Client: The target is a MoaD/ThiS family protein from an Aerophobetes bacterium: MPEVLVKFYAGLKEKIGKSEVAVKANNPKEAIDALKYKLGDNFSRWVLGKDGLIKDHYVFLVNEQIVNKENLNTKKLKEGDILHIFPPIAGG

The starting binder is an antibody Fv: VH: QVQLQQPGAEVVKPGASVRLSCKASGYSFLVNTFNWVKQRPGQGLEWIGNIIVILNIINHNEKFKSKATLTADTSSSTAYMQLSSLTSDDSAVYYCARNIFGETKFDYWGQGTTLTVSS VL: DVQMTQSPASLSVSVGETVTITCRASENINKNVAWYQQKQGKSPQLLVYAADKLEAGVPSRFSGSGSGTQYSLKINSLQSEDFGSYYCQHDDGKPTTFGSGTKLEIK

Here is the predicted structure of the unmutated complex.
Amino acid sequence: MPEVLVKFYAGLKEKIGKSEVAVKANNPKEAIDALKYKLGDNFSRWVLGKDGLIKDHYVFLVNEQIVNKENLNTKKLKEGDILHIFPPIAGG
Amino acid sequence: QVQLQQPGAEVVKPGASVRLSCKASGYSFLVNTFNWVKQRPGQGLEWIGNIIVILNIINHNEKFKSKATLTADTSSSTAYMQLSSLTSDDSAVYYCARNIFGETKFDYWGQGTTLTVSS
Amino acid sequence: DVQMTQSPASLSVSVGETVTITCRASENINKNVAWYQQKQGKSPQLLVYAADKLEAGVPSRFSGSGSGTQYSLKINSLQSEDFGSYYCQHDDGKPTTFGSGTKLEIK
């Protein structure tokens, strides 16, 4: 499984207590599952909805590409990819 | 490491337009918000506006709304500011500076372009 | 628009002295303050963000403080490389606004 770097932005960094975490995953859904395991409730309660997917209005990127909820299982990751997680941005 | 490259100088005639560039390198272009800042000789810093690349949202200081047009080109990793109807009051150094989308600090700055509006 | 009233406009000091530069916002800005240093002929560089957080690589002799409408940048034991201009910024405003600057000169 490729190793990828997950970056957290804005107030999410403070809620998680880290700005970045490395995980091994073949796709973004596996990366999210690895983050749940590694970070526990600090990650899950801020980022995930009841369906186990990213909450509405979060923005998820793989490198330069926005990835929506329905593509989390199908987007393939490569060694050294960077996953960016942005919380909802209030007021711009 | 992020770098913002700006041309060092531009000389233009009154009444013309100019497009200033800010080429970003070192990481993802989409995560950046590009800010433009004016500094007249011997004076302070004045925010012109920004472009939030991932959302394609442009915000202006109202003072510059009719003067400055902000764009970004992901394929060239370059942010642009076009200044129109140039007068001597537009002679200044123009900086681009970035903040990460969702954050507010300007952690990286270009070296600035010195614009001279001269007959 | 939030105005940032910065003082003093200039300050003549010697190496080794402690300097405090202040910014007053026209309304509560909830610690949304950044501080920049600009040396002659150079672009600004970030020193402090969120009122009191030191940017990575900035010497620990720099510190920020404040809340509400009152904010300060402090330089302990001034070094020769610290001379230049300093600006506060309300960095979460619409528009974002800078203070008028403080020129720090050698006595």
């Amino acid at each position: 499984m490729p190793e990828v770097l997950v970056k957290f932005y804005a107030g999410l960094k403070e809620k998680i207590g880290k700005s970045e975490v490395a995980v091994k995953a073949n796709n973004p859904k596996e990366a999210i599952d690895a983050l749940k395991y590694k970070l526990g409730d600090n990650f899950s309660r801020w980022v995930l909805g009841k369906d186990g997917l990213i909450k509405d209005h979060y923005v998820f990127l793989v490198n330069e590409q926005i990835v929506n909820k329905e593509n989390l299982n199908t987007k393939k990751l490569k060694e050294g990819d960077i996953l960016h997680i942005f919380p909802p941005i209030a007021g711009g | 490491q992020v770098q913002l490259q700006q041309p060092g100088a531009e000389v233009v005639k009154p009444g013309a337009s100019v497009r200033l560039s800010c080429k970003a390198s070192g990481y993802s272009f989409l995560v950046n918000t590009f800010n433009w800042v004016k500094q007249r000789p011997g004076q302070g810093l004045e925010w012109i506006g920004n472009i939030i690349v991932i959302l394609n949202i442009i915000n202006h200081n109202e003072k510059f709304k009719s003067k400055a047009t902000l764009t970004a080109d992901t394929s060239s990793s370059t942010a642009y500011m076009q200044l129109s109807s140039l007068t001597s009051d537009d002679s200044a150094v123009y900086y681009c500076a970035r903040n990460i989308f969702g954050e507010t600090k300007f952690d990286y700055w270009g070296q600035g372009t010195t614009l001279t509006v001269s007959s | 628009d939030v105005q940032m009233t910065q003082s003093p406009a200039s300050l003549s000091v010697s190496v080794g002295e402690t300097v405090t530069i202040t910014c007053r916002a026209s309304e509560n800005i909830n610690k949304n303050v950044a501080w920049y240093q600009q040396k002659q002929g150079k672009s600004p560089q970030l020193l402090v963000y969120a009122a009191d957080k030191l940017e990575a690589g900035v010497p620990s002799r720099f510190s920020g403080s404040g809340s509400g409408t009152q904010y300060s940048l402090k330089i302990n034991s001034l070094q020769s490389e610290d001379f230049g201009s300093y600006y506060c910024q309300h960095d979460d405003g619409k528009p974002t606004t800078f203070g008028s600057g403080t020129k720090l000169e050698i006595k």

What does the site look like?

Consultant: The target's strands supply Y9, V59, L61, H84 and F86, a helix supplies K13, and loops add A10, N63, E64, P87, P88 and I89. Nothing here is measured; structures and outcomes alike are computed predictions. Binder residues carry HC or LC for heavy or light chain, target residues go unprefixed, and numbering is sequential along each chain.

Client: The starting design has no reliable placement, so its contacts are unknown. Rate HC F29L, HC I54W, HC I100M and LC K94N together as positive, negative or null for affinity.

Consultant: Negative, the prediction says. This mutant has no reliable placement either, and no one replacement can be blamed.

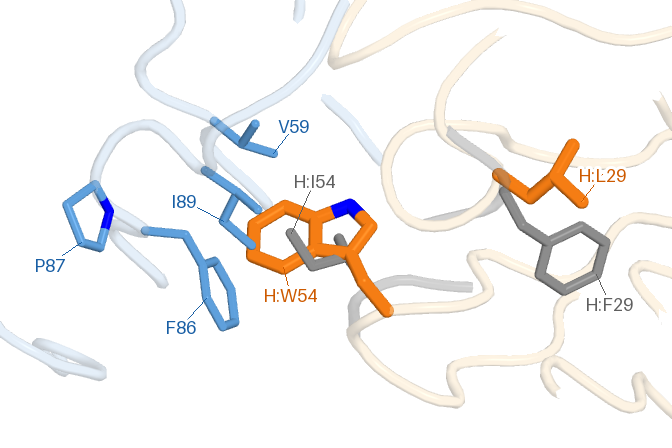
HC I54W and HC F29L near V59, F86, P87 and I89, with the old binder laid onto the new pose, old side chains gray, new ones orange and target residues blue. The close-ups each come from a single predicted structure, whose polar contacts are dashed; the discussion ignores those that don't recur across predictions.

Client: With HC V31R, in CDR-H1 of that same starting design, is binding tightened or loosened?

Consultant: Loosened, by the look of the model. The pose remains uncertain, so contacts offer no explanation.

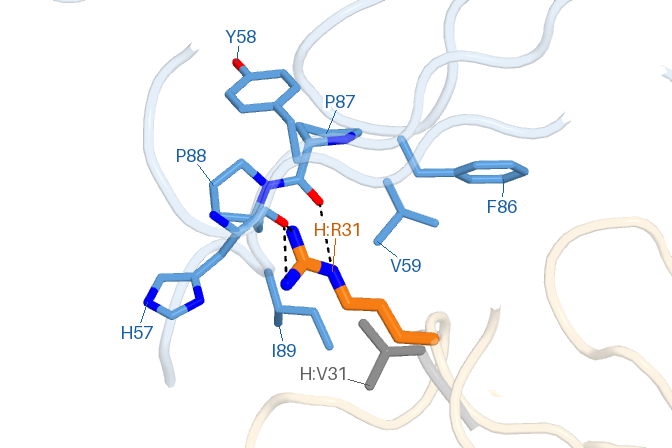
HC V31R near Y58, V59, F86 and P87, with the old binder laid onto the new pose.

Client: I'd welcome your opinion on whether its neighbour, HC L30A, pushes affinity up or down.

Consultant: Up, as predicted, making this the incumbent, our best so far. A credible pose appears, with HC A30 resting against E64 and hydrogen bonding to it through the backbone. A smaller side chain may let the loop approach closely enough.

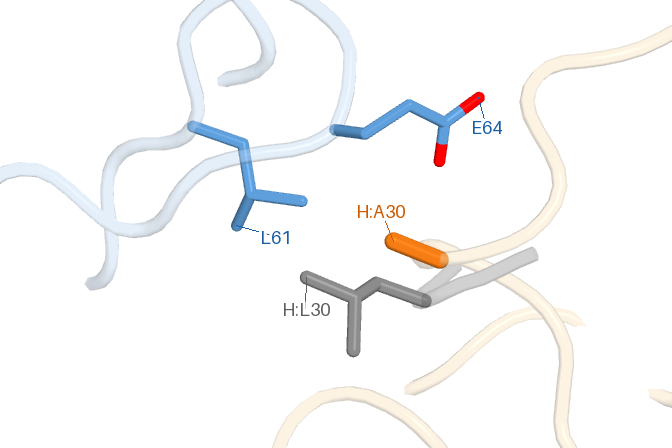
HC L30A beside L61 and E64.

Client: HC I54, in CDR-H2, lies against L61, I66 and F86. Report the expected outcome of HC I54L.

Consultant: Likely impaired relative to the incumbent. Leucine keeps L61 and I66 but loses F86, although HC Y27 gains contact with K7. The two side chains are similarly hydrophobic, so shape probably matters here.

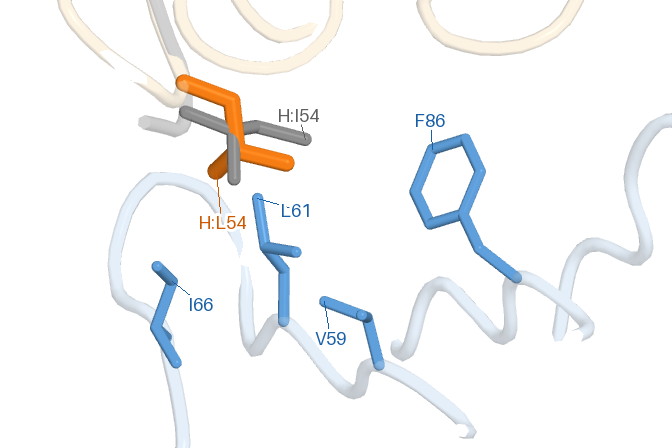
HC I54L among V59, L61, I66 and F86.

Client: HC F101, in CDR-H3, touches F86 and I89. Is the HC F101Y mutant a tighter or looser binder?

Consultant: Tighter in the prediction, and it is carried forward. Tyrosine touches the same residues, while HC Y27 stops packing against Y9 and HC I54 leaves I66. These contacts don't explain the gain.

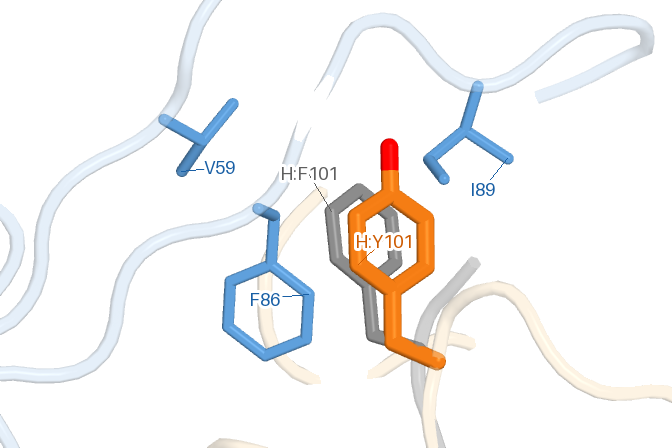
HC F101Y with V59, F86 and I89.

Client: LC K94, in CDR-L3, hydrogen bonds to the backbone of G91. How do you rate LC K94Y for affinity?

Consultant: Negative, as modelled. Tyrosine finds no lasting contact, and losing the bond to the target's tail may be the cost.

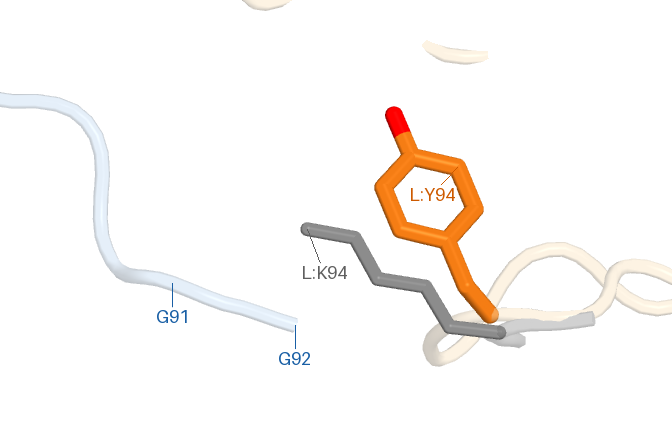
LC K94Y near G91 and G92.

Client: HC S28 hydrogen bonds to H84, HC A30 holds E64, HC N99 has no stable partner, and HC G102 grazes A10 and I89. Do HC S28T, A30L, N99S and G102L together tighten or loosen binding?

Consultant: They are predicted to loosen it. HC T28 touches E64, HC L30 shifts to L61, HC L102 meets A10 and I89, and HC S99 stays unengaged. Among other shifts, HC Y101 trades I89 for a bond to the P87 backbone. Lost hydrogen bonds from CDR-H1 to H84, E64 and Y9 may outweigh the gains, though no replacement is isolated.

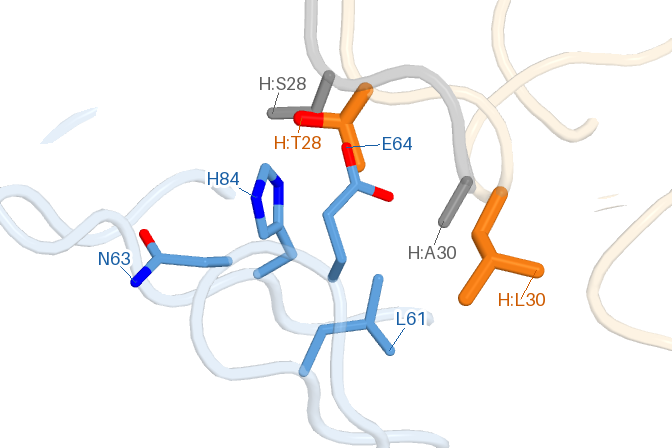
HC S28T and HC A30L with L61, N63, E64 and H84.

Client: HC I52, in CDR-H2, leans on G92. In your opinion, does HC I52G push affinity up or down?

Consultant: Down, by the prediction. Glycine keeps no steady contact; removing the side chain presumably costs packing and may make the loop floppier.

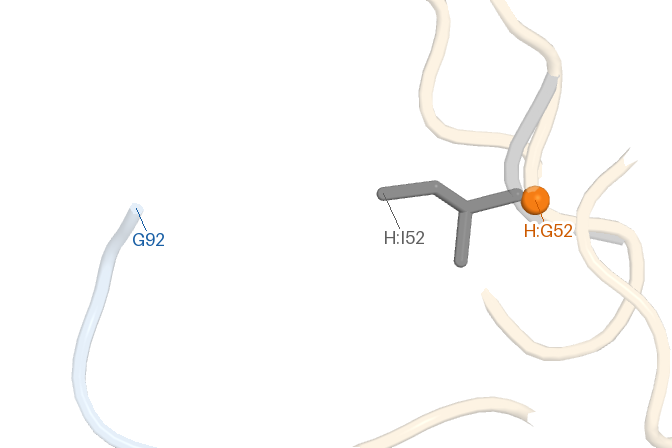
HC I52G beside G92.

Client: HC E103, in CDR-H3, forms a salt bridge with K13. What is the expected outcome of HC E103W?

Consultant: Binding is expected to be severely impaired, and the binder no longer has a dependable pose. A bulky neutral ring cannot replace the charge pairing, which suggests that the bridge is an anchor.

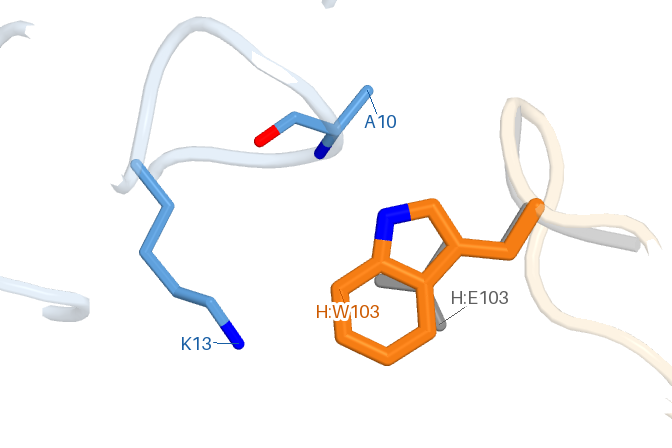
HC E103W with A10 and K13.

Client: HC I54 touches L61 and F86, HC I100 touches Y9, LC N30 has no regular contact, and LC K94 bonds to G91. Is a mutant with HC I54V, HC I100E, LC N30D and LC K94Y tighter or looser?

Consultant: Tighter, as computed, and all four enter the incumbent. HC V54 keeps L61 and F86, while HC E100 keeps Y9 and adds a salt bridge to K13. Neither LC residue engages the target. Elsewhere, HC V31 reaches Y9, HC Y101 bonds to the P87 backbone, and HC A30 loses its packing against E64. The new bridge is a plausible cause, but it isn't isolated, and LC K94Y is unfavourable when made alone.

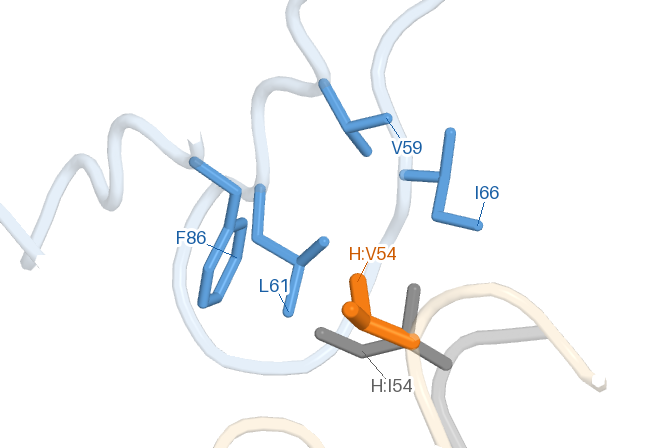
HC I54V among V59, L61, I66 and F86.

Client: HC Y101 now sits against F86, P87 and I89, with that backbone bond. Rate HC Y101I for affinity.

Consultant: Strongly negative in the model. Isoleucine keeps F86 and I89 but loses P87 entirely, and HC V54 slips from F86 to I66. It probably lacks the reach, as well as the hydroxyl, that suits this loop.

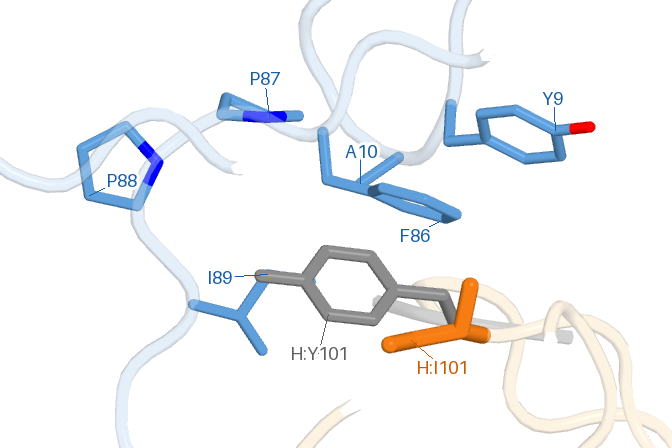
HC Y101I with Y9, F86, P87 and I89.

Client: HC F29, in CDR-H1, hydrogen bonds to E64 through its backbone. With HC F29R, is binding tightened or loosened?

Consultant: Greatly loosened, by the prediction, with no trustworthy pose left. The phenyl ring may support the loop's shape in a way a charged side chain cannot.

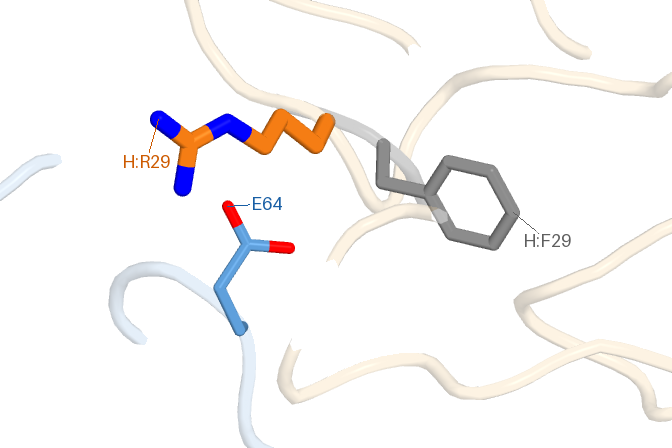
HC F29R near E64.

Client: And at that same backbone contact, does HC F29Y move affinity up or down?

Consultant: Far down, as modelled. The bond to E64 survives, so the contacts don't account for it. Perhaps the ring's surroundings tolerate neither a charge nor an added hydroxyl.

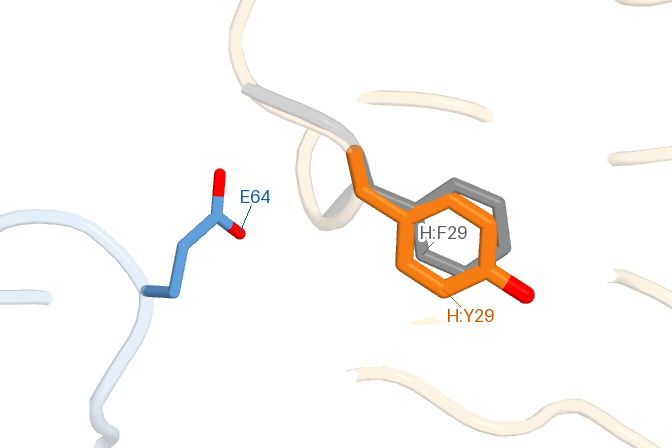
HC F29Y near E64.

Client: HC A30 bonds to E64, HC V54 touches L61 and F86, HC Y101 covers F86, P87 and I89, and HC G102 brushes A10 and I89. Report the expected outcome of HC A30T, V54P, Y101F and G102N together.

Consultant: Binding is expected to be badly impaired. The pose is too uncertain for contacts to be read. Losing the hydroxyl, adding a proline or replacing a flexible glycine could each contribute, but the four effects can't be separated.

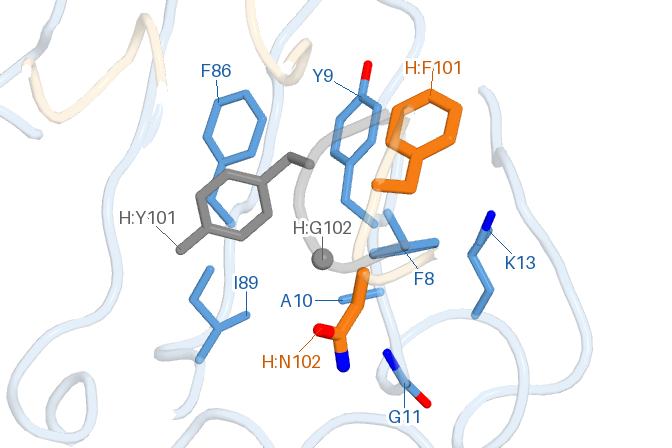
HC Y101F and HC G102N near Y9, A10, K13, F86 and I89, with the mutant laid onto the earlier design's pose.

Client: HC V31 contacts Y9, H84 and F86. Relative to the incumbent, is HC V31A tighter or looser?

Consultant: Tighter, the model indicates, so it becomes the incumbent. Alanine keeps Y9 and F86 and gives up H84, while HC Y101 gains Y9. Less bulk may let these aromatic rings settle together.

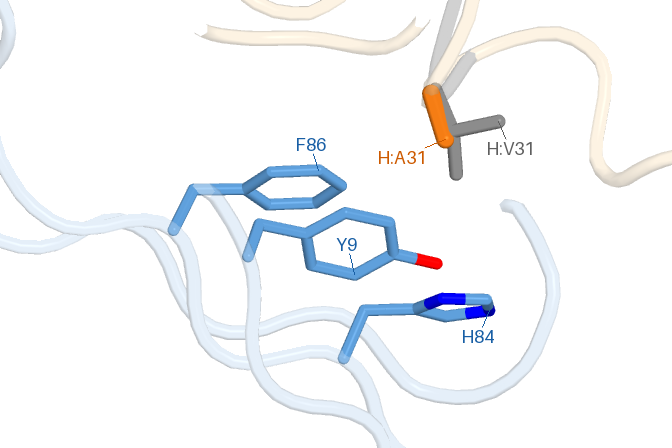
HC V31A with Y9, H84 and F86.

Client: HC E103 pairs with K13, whereas HC F34, HC K105 and LC Y94 have no persistent target contact. Rate HC F34M, HC E103D, HC K105Y and LC Y94F together.

Consultant: Strongly negative for predicted affinity. HC D103 only skims K13, and the other three remain unengaged. Packing against E64 passes from HC T74 to HC A30. Aspartate may be too short for the bridge, though the other replacements could also do harm.

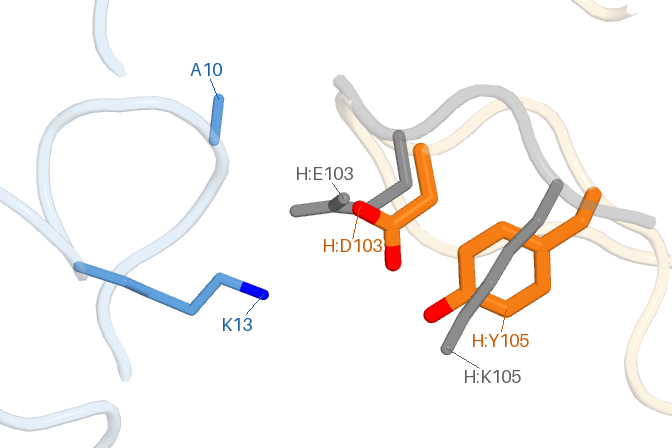
HC E103D and HC K105Y with A10 and K13.

Client: LC V33, in CDR-L1, makes no sustained contact. With LC V33L, is binding tightened or loosened?

Consultant: Seemingly neither, in the prediction, so the incumbent stays. Leucine doesn't engage the target either, which probably explains the indifference.

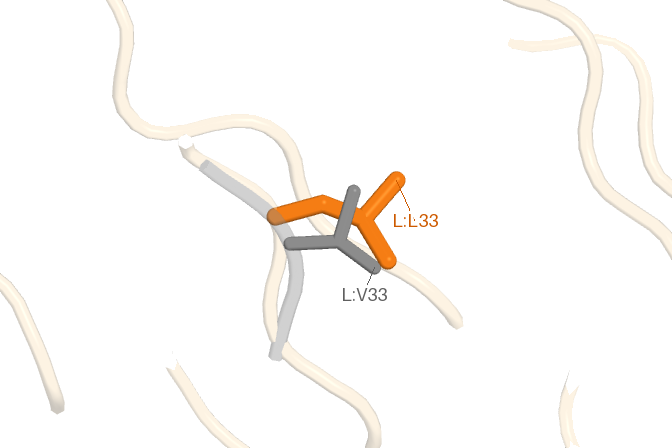
LC V33L, with no target residue close enough to draw.

Client: Which design is best overall?

Consultant: The one carrying HC L30A, V31A, I54V, I100E and F101Y with LC N30D and K94Y. It is predicted to bind far better than the start, with a confidently modelled interface: VH: QVQLQQPGAEVVKPGASVRLSCKASGYSFAANTFNWVKQRPGQGLEWIGNIIVVLNIINHNEKFKSKATLTADTSSSTAYMQLSSLTSDDSAVYYCARNEYGETKFDYWGQGTTLTVSS VL: DVQMTQSPASLSVSVGETVTITCRASENIDKNVAWYQQKQGKSPQLLVYAADKLEAGVPSRFSGSGSGTQYSLKINSLQSEDFGSYYCQHDDGYPTTFGSGTKLEIK

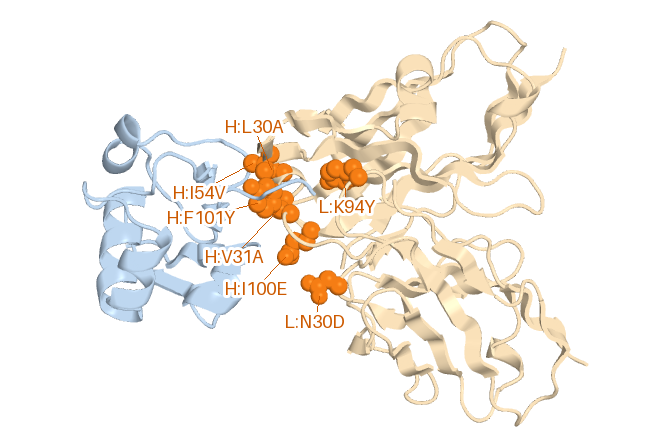
The whole final complex, with the target pale blue, the binder pale orange and side chains that differ from the start as orange spheres.

Client: What does this target want from a binder?

Consultant: The predictions favor a heavy-chain interface with three parts. First, K13 takes acidic partners, HC E100 and HC E103, with glutamate's length apparently useful at the latter.

Second, the hydrophobic face takes well-fitted side chains. Tyrosine at HC 101 spans Y9, F86, P87 and I89 and bonds to the P87 backbone. At HC 54, a beta-branched valine or isoleucine suits L61 and F86.

Third, E64 takes hydrogen bonds from HC S28 and the backbones of HC F29 and HC A30, with framework HC T74 alongside. That loop fares best with phenylalanine at HC 29 and small alanines at HC 30 and 31.

The predictions disfavor larger residues at those alanines, arginine or tyrosine at HC 29, glycine at HC 52, leucine at HC 54, isoleucine at HC 101, and replacements that break the HC E103 salt bridge.